User: A tyrosine on one of the target's helices lies amid heavy- and light-chain loops in this modelled antibody complex. The target is an XRE family transcriptional regulator from Pantoea, and the binder is an Fv.

Target sequence: MDEHESVGRFLASLLAEYDMSVDKFCRRSGLREHEVRLILRDVMTVTPALAEKLGRVLYSPGFWLVRQAMSELRKLSHDS

Starting Fv: VH: QVQLQQPGAEVVKPGASVRLSCKASGYTFTGYYMNWVKQRPGQGLEWIGNINPLDGSTNHNEKFKSKATLTADTSSSTAYMQLSSLTSDDSAVYYCARGSRFGGYFAYWGQGTTLTVSS VL: DVQMTQSPASLSVSVGETVTITCRASENIDKFLAWYQQKQGKSPQLLVYAAKKLAAGVPSRFSGSGSGTQYSLKINSLQSEDFGSYYCQHFYNLPWTFGSGTKLEIK

Modelled complex:
């Protein structure tokens, strides 16, 4: 696991590995296209509710929460 | 180098329980699902279930939900499967297999534990 | 549950021939499919993931294809080390399920 990989890069890698369009990901996850694009840009904070939707693909909500938690830890290190 | 180490064999009596182990090395244990797969002699593969070692959450094939209990010990990087109320139908090779970093397919497999349930 | 119907169940072929093994899923699995090789007495090994992507170290004579419900594994110019059993596996929805297997025997 890349400990420094952002949520957006993790999502982009998933889409690339499975040759999945944003549209297909939206249908599988229940997310709207707008939400997915903001996540890809690392603009949207992944809440537990978003992690549950993201994790409907391959049943992995915990992996999304880990990426968000590491992003928050990095922000804390730089902000403090 | 990714390695999944399993004991080669276990012999147990009907009605007992057994805990099979899978010791992982060469990768971040909490970053990947650990899967368990059953194969009876001369037969195909059956997915039993998996565990996310990060938070302990599990998914089971319904067929095995009452039979198999999955756990993980992050301090030792070891996944466990406990099989209960053993019968001769439980005699099989049991593999652990690491999922991809997103879940799904199984890139690395242990060598398997041959479980023999005999009186 | 998604059922994987794998064919043929067994196949006897000579070194140098081309082999195609097929899997049909009971519903669209959108290329969430992997292929495994299992030699006698050994654990399975990943050959193909995401329907067409070769796993690391897998010879280029192996190729995967398909979409929707129909998937194939092709082995060009069969080598003696290719004998064994082959399984497809979907990872579209829980539970993950395997095809029943294809036993590849070398004449």
């Amino acid at each position: 696991m890349d400990e420094h990989e952002s949520v957006g890069r993790f999502l982009a890698s998933l889409l690339a590995e499975y040759d999945m369009s944003v549209d297909k990901f939206c249908r599988r996850s229940g997310l709207r296209e707008h939400e997915v694009r903001l996540i890809l840009r690392d603009v949207m904070t992944v809440t537990p509710a978003l992690a549950e939707k993201l994790g409907r693909v391959l049943y992995s909500p915990g992996f999304w929460l880990v990426r968000q938690a590491m992003s928050e830890l990095r922000k804390l290190s730089h902000d403090s | 180098q990714v390695q999944l180490q399993q004991p080669g064999a276990e012999v147990v009596k009907p009605g007992a329980s057994v805990r099979l182990s899978c010791k992982a090395s060469g990768y971040t244990f909490t970053g990947y699902y650990m899967n368990w797969v059953k194969q009876r002699p001369g037969q195909g593969l059956e997915w039993i279930g998996n565990i996310n070692p990060l938070d302990g959450s599990t998914n089971h094939n319904e067929k095995f939900k009452s039979k198999a209990t999955l756990t993980a010990d992050t301090s030792s990087s070891t996944a466990y499967m406990q099989l209960s109320s053993l019968t001769s139908d439980d005699s099989a090779v049991y593999y652990c297999a690491r999922g991809s970093r997103f879940g799904g397919y199984f890139a690395y497999w242990g060598q398997g534990t041959t479980l023999t349930v005999s009186s | 549950d998604v059922q994987m119907t794998q064919s043929p169940a067994s196949l006897s072929v000579s070194v140098g021939e081309t082999v195609t093994i097929t899997c049909r899923a009971s519903e669209n699995i959108d290329k969430f499919l992997a292929w495994y090789q299992q030699k006698q007495g050994k654990s399975p090994q990943l050959l193909v993931y995401a329907a067409k992507k070769l796993a690391a170290g897998v010879p280029s004579r192996f190729s995967g294809s398909g979409s929707g419900t129909q998937y194939s594994l092709k082995i060009n110019s069969l080598q003696s080390e290719d004998f064994g059993s082959y399984y497809c596996q979907h990872f579209y929805n829980l539970p993950w399920t395997f095809g029943s297997g294809t036993k590849l025997e070398i004449k």

What surrounds that tyrosine?

Expert: Every structure and outcome here comes from computation, with no affinity measured. Binder residues carry H: or L: for their chain, target residues have no prefix, and numbering runs sequentially along each chain rather than by an antibody scheme.

Tyr18 touches H:Phe102, H:Tyr105, L:Phe32 and L:Phe91, and hydrogen-bonds to H:Ser100 and the H:Gly103 backbone. Elsewhere, the first two heavy-chain loops meet the stretch from Tyr59 to Val66.

User: What happens with H:Ser57 to Tyr?

Expert: This CDR-H2 serine has no consistent target contact. With tyrosine, predicted binding is much weaker than for the parent sequence, meaning the best design so far. No reliable complex emerges, so contacts cannot explain the drop.

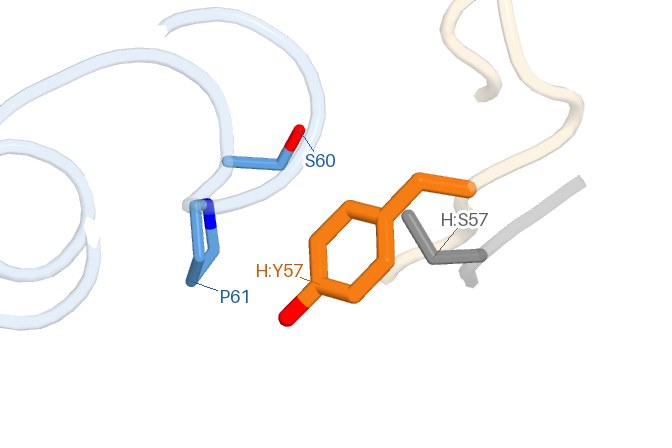
H:Ser57 to Tyr near Ser60 and Pro61, with the old side chain gray, the new one orange and target residues blue. Each close-up shows one of several predicted models, with close polar atoms joined by dashes; the text counts only contacts that most of the models share.

User: And L:Phe32 to Trp?

Expert: The CDR-L1 phenylalanine rests against Tyr18, Met20 and Arg28. This candidate is expected to be a weaker binder and is set aside. Its placement is uncertain, but the larger indole may fit poorly among those side chains.

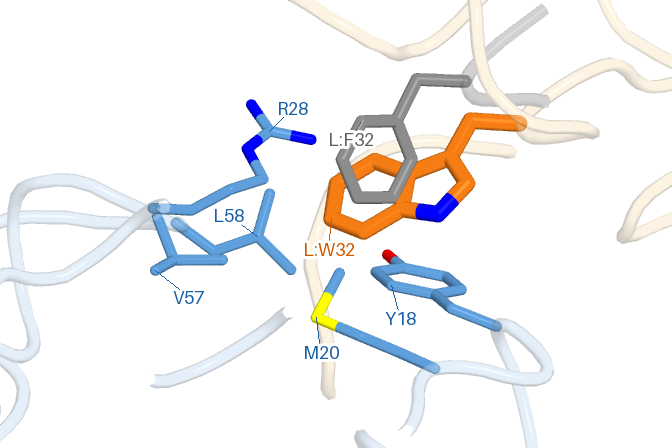
L:Phe32 to Trp beside Tyr18, Met20 and Arg28.

User: What about combining H:Thr30 to Ile, H:Ser57 to Tyr and H:Phe102 to His?

Expert: H:Thr30 grazes Phe63, H:Ser57 has no regular partner, and H:Phe102, in CDR-H3, lies against Phe10, Ser13, Leu14, Glu17 and Tyr18. Predicted binding is stronger, and this candidate becomes the parent sequence.

H:His102 keeps that packing except at Tyr18, and hydrogen-bonds to Ser13, Glu17 and the Leu14 backbone. H:Tyr57 meets Pro61, while H:Ile30 makes no lasting contact. H:Asn59 gains a hydrogen bond to the Tyr59 backbone, and Tyr18 gains contact with L:Ala50 but loses its bond to H:Ser100. Histidine plausibly suits this partly polar patch, though the comparison cannot credit any single substitution. Evidently the effect of H:Tyr57 depends on context.

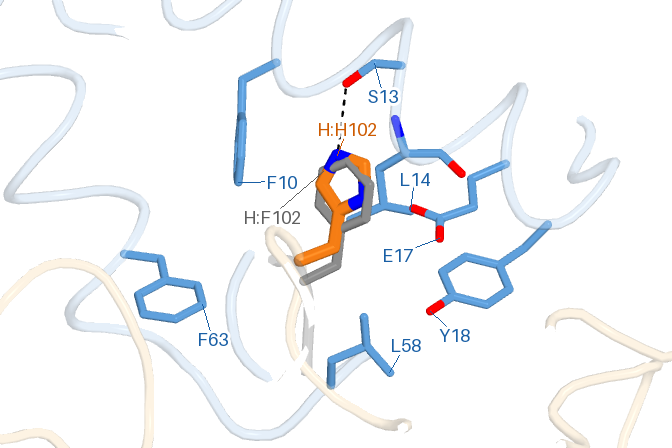
H:Phe102 to His among Phe10, Ser13, Leu14, Glu17 and Tyr18.

User: From there, how does H:His102 to Ser fare?

Expert: The histidine both packs and hydrogen-bonds along the helix from Phe10 to Glu17. By the model, the serine candidate is far less likely to bind. It has no dependable pose; serine is probably too short to cover the patch.

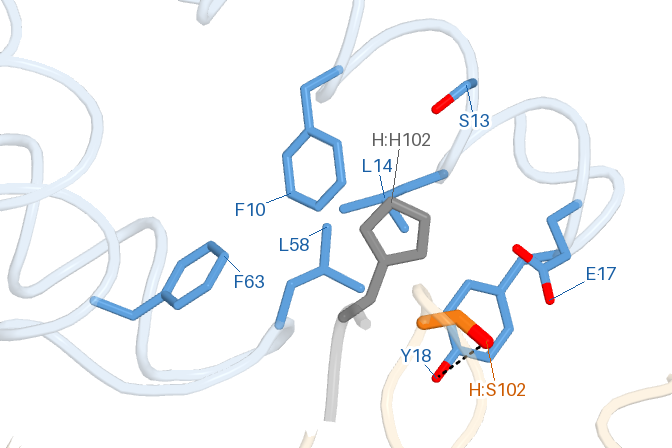
H:His102 to Ser near Phe10, Ser13, Leu14 and Glu17.

User: And H:His102 to Gln?

Expert: This replaces the same ring, with its bonds to Ser13, Glu17 and the Leu14 backbone. Predicted binding is again much weaker, and no convincing complex forms. Glutamine can donate and accept hydrogen bonds, so polarity alone seems insufficient without histidine's flat, compact shape. Histidine stays.

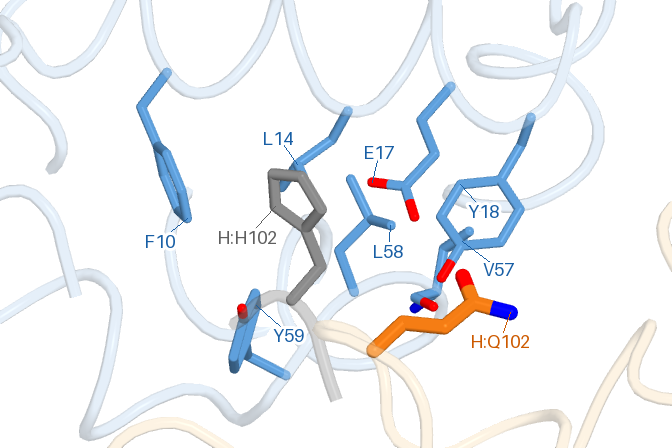
H:His102 to Gln near Phe10, Leu14, Glu17 and Tyr18.

User: What does H:Leu54 to Ile do?

Expert: The CDR-H2 leucine leans on Val66. Predicted binding is essentially unchanged, so the parent sequence keeps leucine. Isoleucine also reaches Val66, suggesting that either hydrophobic shape serves. Hydrogen bonds appear from H:Ser100 to Tyr18 and from H:His102 to the Phe10 backbone, while H:Tyr32 loses its bond to the Met1 backbone.

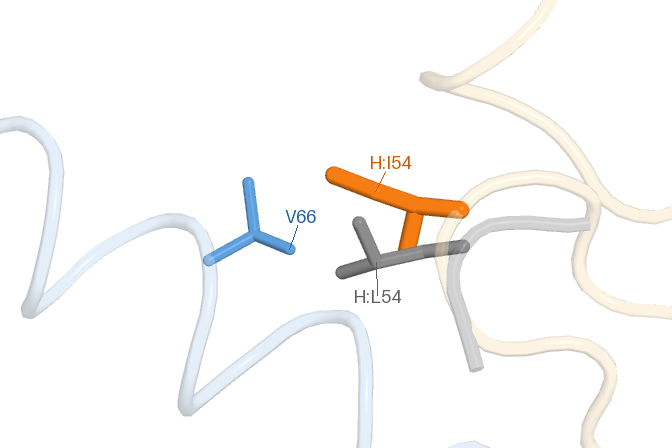
H:Leu54 to Ile beside Val66.

User: How about L:Leu94 to Tyr?

Expert: In CDR-L3, this leucine sits against Tyr59. The candidate is less likely to bind, by the model, and is dropped. The new tyrosine finds no stable contact, perhaps because it cannot fit where leucine does. The heavy-chain contacts also shift: H:Tyr57 moves from Pro61 to Ser60, H:Tyr33 packs against Tyr59 instead of Ser60, and H:Ser100 replaces H:Tyr33 in hydrogen-bonding to Tyr59.

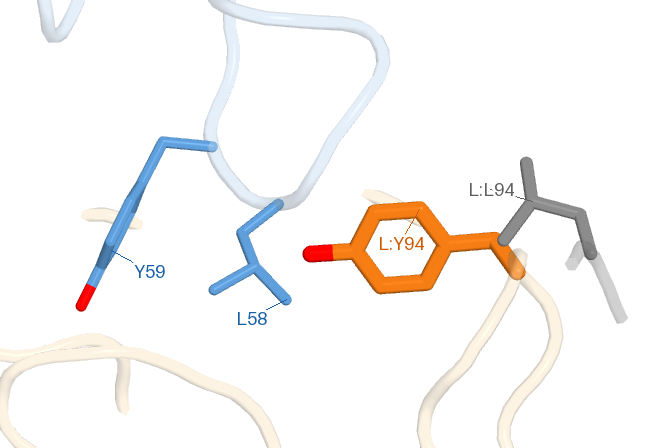
L:Leu94 to Tyr beside Leu58 and Tyr59.

User: What follows from H:Tyr105 to Trp?

Expert: This CDR-H3 tyrosine hydrogen-bonds to Glu17. Tryptophan is expected to make a much weaker binder, and the model cannot place it with confidence. The bulkier ring system may be hard to accommodate beside Glu17 and Tyr18.

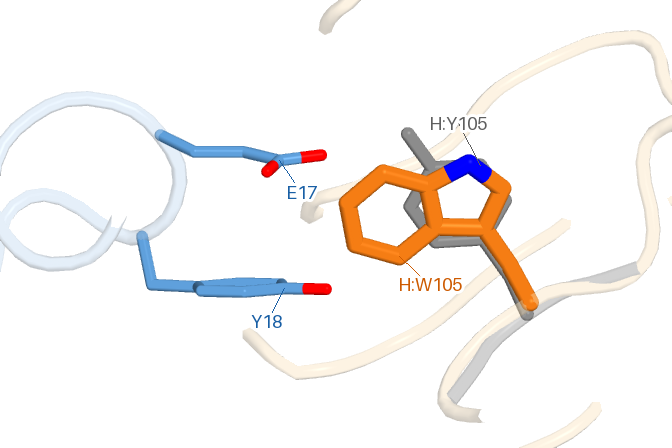
H:Tyr105 to Trp, laid onto the parent sequence's pose, near Glu17 and Tyr18.

User: And L:Asp30 to Phe?

Expert: The CDR-L1 aspartate lies against Lys24 and forms a salt bridge with it. Predicted binding is far weaker with phenylalanine, leaving no trustworthy pose. Removing the lysine's negative partner is a likely cause.

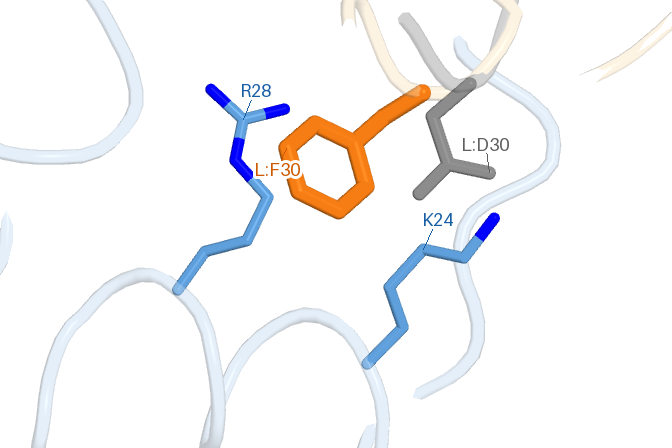
L:Asp30 to Phe near Lys24 and Arg28.

User: What about L:Asp30 to Tyr?

Expert: The same pairing with Lys24 is at stake. This candidate too is much less likely to bind, by the model, and has no settled placement. A hydroxyl apparently cannot stand in for the charge, although both aromatic replacements also add bulk. Aspartate remains.

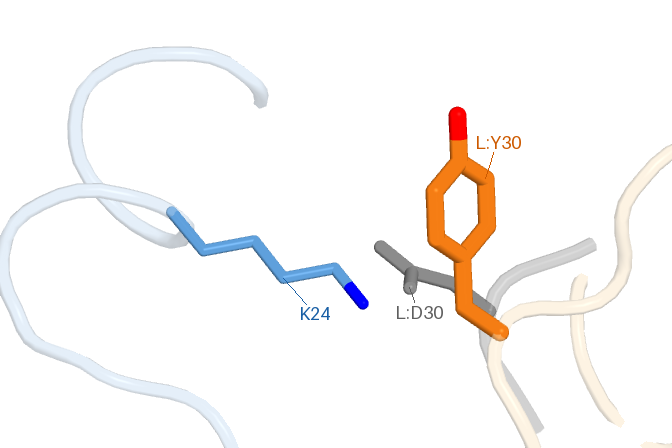
L:Asp30 to Tyr beside Lys24.

User: How does H:Leu54 to Arg compare?

Expert: Leucine supplies the contact with Val66. With arginine, predicted binding is much weaker, and the arrangement of the complex is uncertain. Since isoleucine is tolerated, the likely problem is a long, charged side chain facing a nonpolar spot.

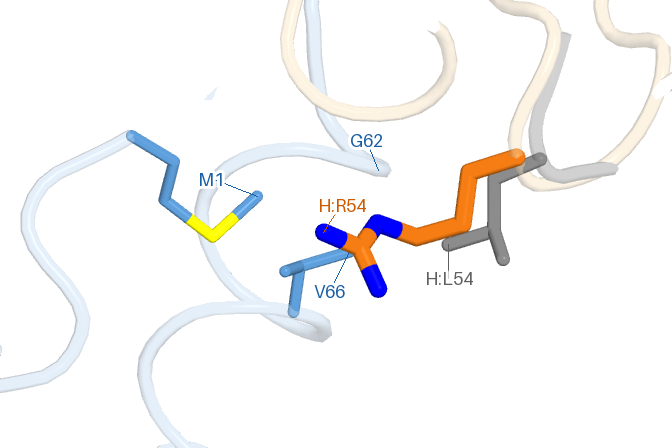
H:Leu54 to Arg, laid onto the parent sequence's pose, near Met1, Gly62 and Val66.

User: And H:Tyr105 to Ile?

Expert: The parent sequence still has tyrosine bonded to Glu17. The isoleucine candidate is expected to be a far weaker binder, with no reliable contacts to inspect. Taken with tryptophan, this suggests that the position needs something close to tyrosine's size and shape.

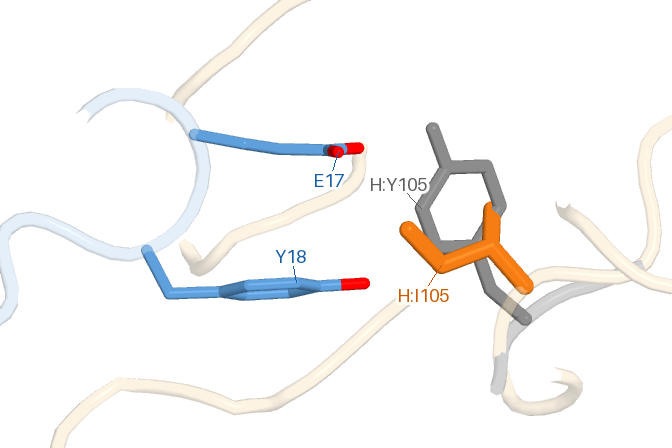
H:Tyr105 to Ile, laid onto the parent sequence's pose, near Glu17 and Tyr18.

User: What happens with L:Leu33 to Phe?

Expert: This CDR-L1 leucine has no sustained contact with the target. Predicted binding is stronger, and phenylalanine joins the parent sequence.

It makes no steady contact either, but L:Lys31 gains a salt bridge with Asp19, and L:Ala50 and L:Lys53 settle against Glu17. Meanwhile, H:His102 and H:Tyr105 lose their hydrogen bonds to Glu17, and L:Lys53 loses its bond to the Ala16 backbone. The benefit is probably indirect, with a larger inward-facing residue adjusting the nearby loops.

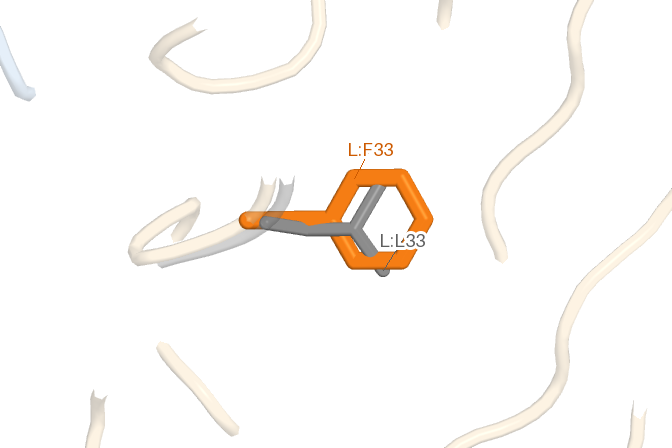
L:Leu33 to Phe, with no target residue close enough to be drawn.

User: What does H:Tyr57 to Phe change?

Expert: The tyrosine lies against Pro61. By the model, this candidate is about as likely to bind, so tyrosine is retained. Phenylalanine preserves the Pro61 contact, and H:Tyr105 regains its bond to Glu17. The ring seems sufficient against proline, with little contribution from the hydroxyl.

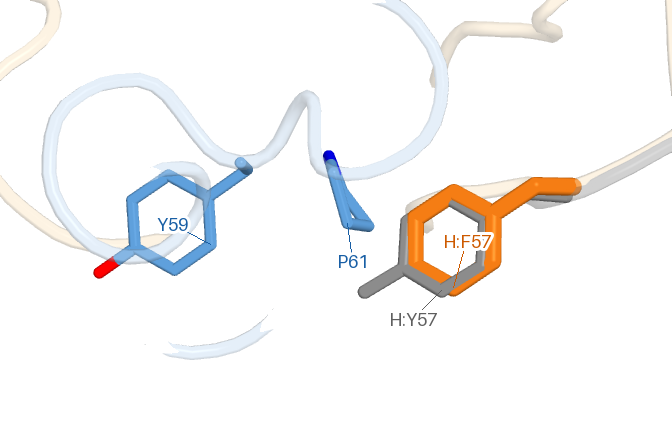
H:Tyr57 to Phe near Tyr59 and Pro61.

User: How about H:Gly104 to Leu?

Expert: This CDR-H3 glycine only brushes Leu58. Predicted binding becomes much weaker, without a credible pose, so glycine stays. There may be no room for a large side chain, or the loop may need glycine's backbone freedom.

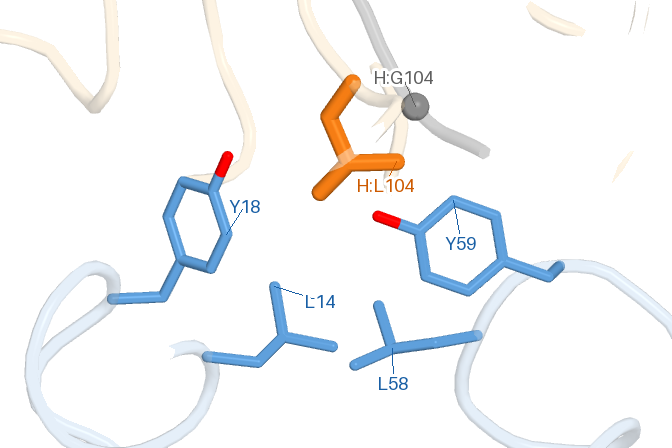
H:Gly104 to Leu among Leu14, Tyr18, Leu58 and Tyr59.

User: And H:Gly31 to Ser?

Expert: This CDR-H1 glycine makes glancing contact with Met1 and Phe63. The candidate is expected to be a stronger binder and becomes the parent sequence. Serine packs against Met1, and L:Asn93 gains a hydrogen bond to Arg28, while H:Arg101 loses contact with Phe10. A small side chain may fill spare space beside Met1, though the distant changes could also contribute.

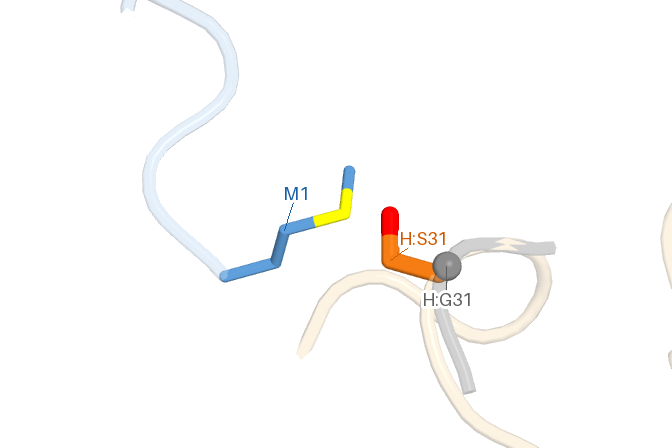
H:Gly31 to Ser beside Met1.

User: What about H:His102 to Phe in this background?

Expert: Histidine now touches Phe10, Ser13 and Leu14, hydrogen-bonding to Ser13 and the Leu14 backbone. Restoring phenylalanine makes predicted binding much weaker, so histidine is kept.

Phenylalanine additionally reaches Glu17 and Tyr18, but its ring cannot make those hydrogen bonds. Also lost are the L:Ala50 contact with Glu17, the L:Asn93 bond to Arg28 and the L:Leu94 backbone bond to Tyr59. This substitution isolates histidine's value in the current background and suggests that matching the helix's polar groups matters more than touching more residues.

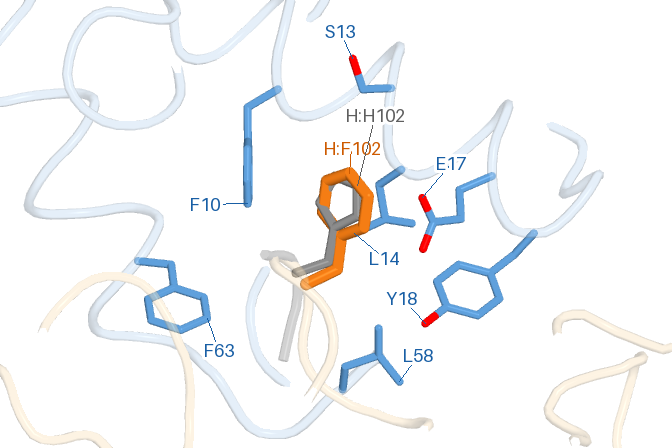
H:His102 to Phe among Phe10, Ser13, Leu14, Glu17 and Tyr18.

User: Which design is best overall?

Expert: It carries H:Thr30 to Ile, H:Gly31 to Ser, H:Ser57 to Tyr, H:Phe102 to His and L:Leu33 to Phe. Its predicted binding is much stronger than the starting design's, although confidence in the modelled interface is only moderate.

Final Fv: VH: QVQLQQPGAEVVKPGASVRLSCKASGYTFISYYMNWVKQRPGQGLEWIGNINPLDGYTNHNEKFKSKATLTADTSSSTAYMQLSSLTSDDSAVYYCARGSRHGGYFAYWGQGTTLTVSS VL: DVQMTQSPASLSVSVGETVTITCRASENIDKFFAWYQQKQGKSPQLLVYAAKKLAAGVPSRFSGSGSGTQYSLKINSLQSEDFGSYYCQHFYNLPWTFGSGTKLEIK

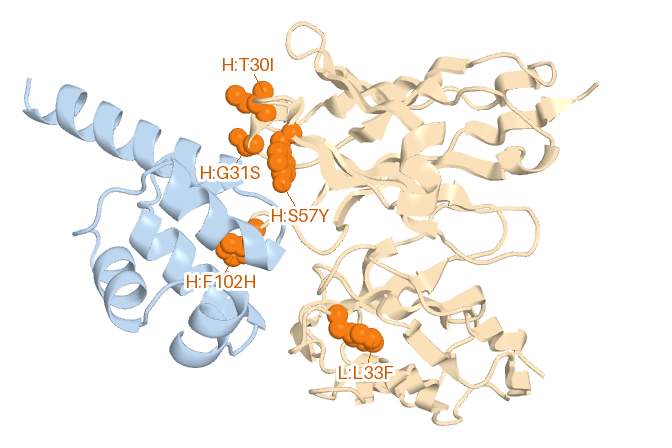
The whole final complex, with the target pale blue, the binder pale orange and side chains that differ from the start as orange spheres.

User: So what does this target want from a binder?

Expert: Along the helix from Phe10 to Tyr18, the predictions favor a compact ring that can hydrogen-bond, H:His102, accompanied by H:Gly104 and H:Tyr105. The aromatic L:Phe32 and L:Phe91 cover Tyr18 and Leu58. Around them, charges are paired: L:Asp30 with Lys24, L:Lys31 with Asp19 and H:Arg101 with Glu5, though only the first pairing is probed by substitution.

From Tyr59 to Val66, they favor leucine at L:94, an aromatic ring at H:57 once the accompanying heavy-chain substitutions are present, and leucine or isoleucine at H:54. They also favor H:Ser31 beside Met1 and L:Phe33 behind the interface.

The predictions argue against extra bulk at L:32, L:94 or H:104, tryptophan or isoleucine at H:105, arginine facing Val66, aromatic replacements for the aspartate facing Lys24, and a residue at H:102 that offers only polarity or only packing.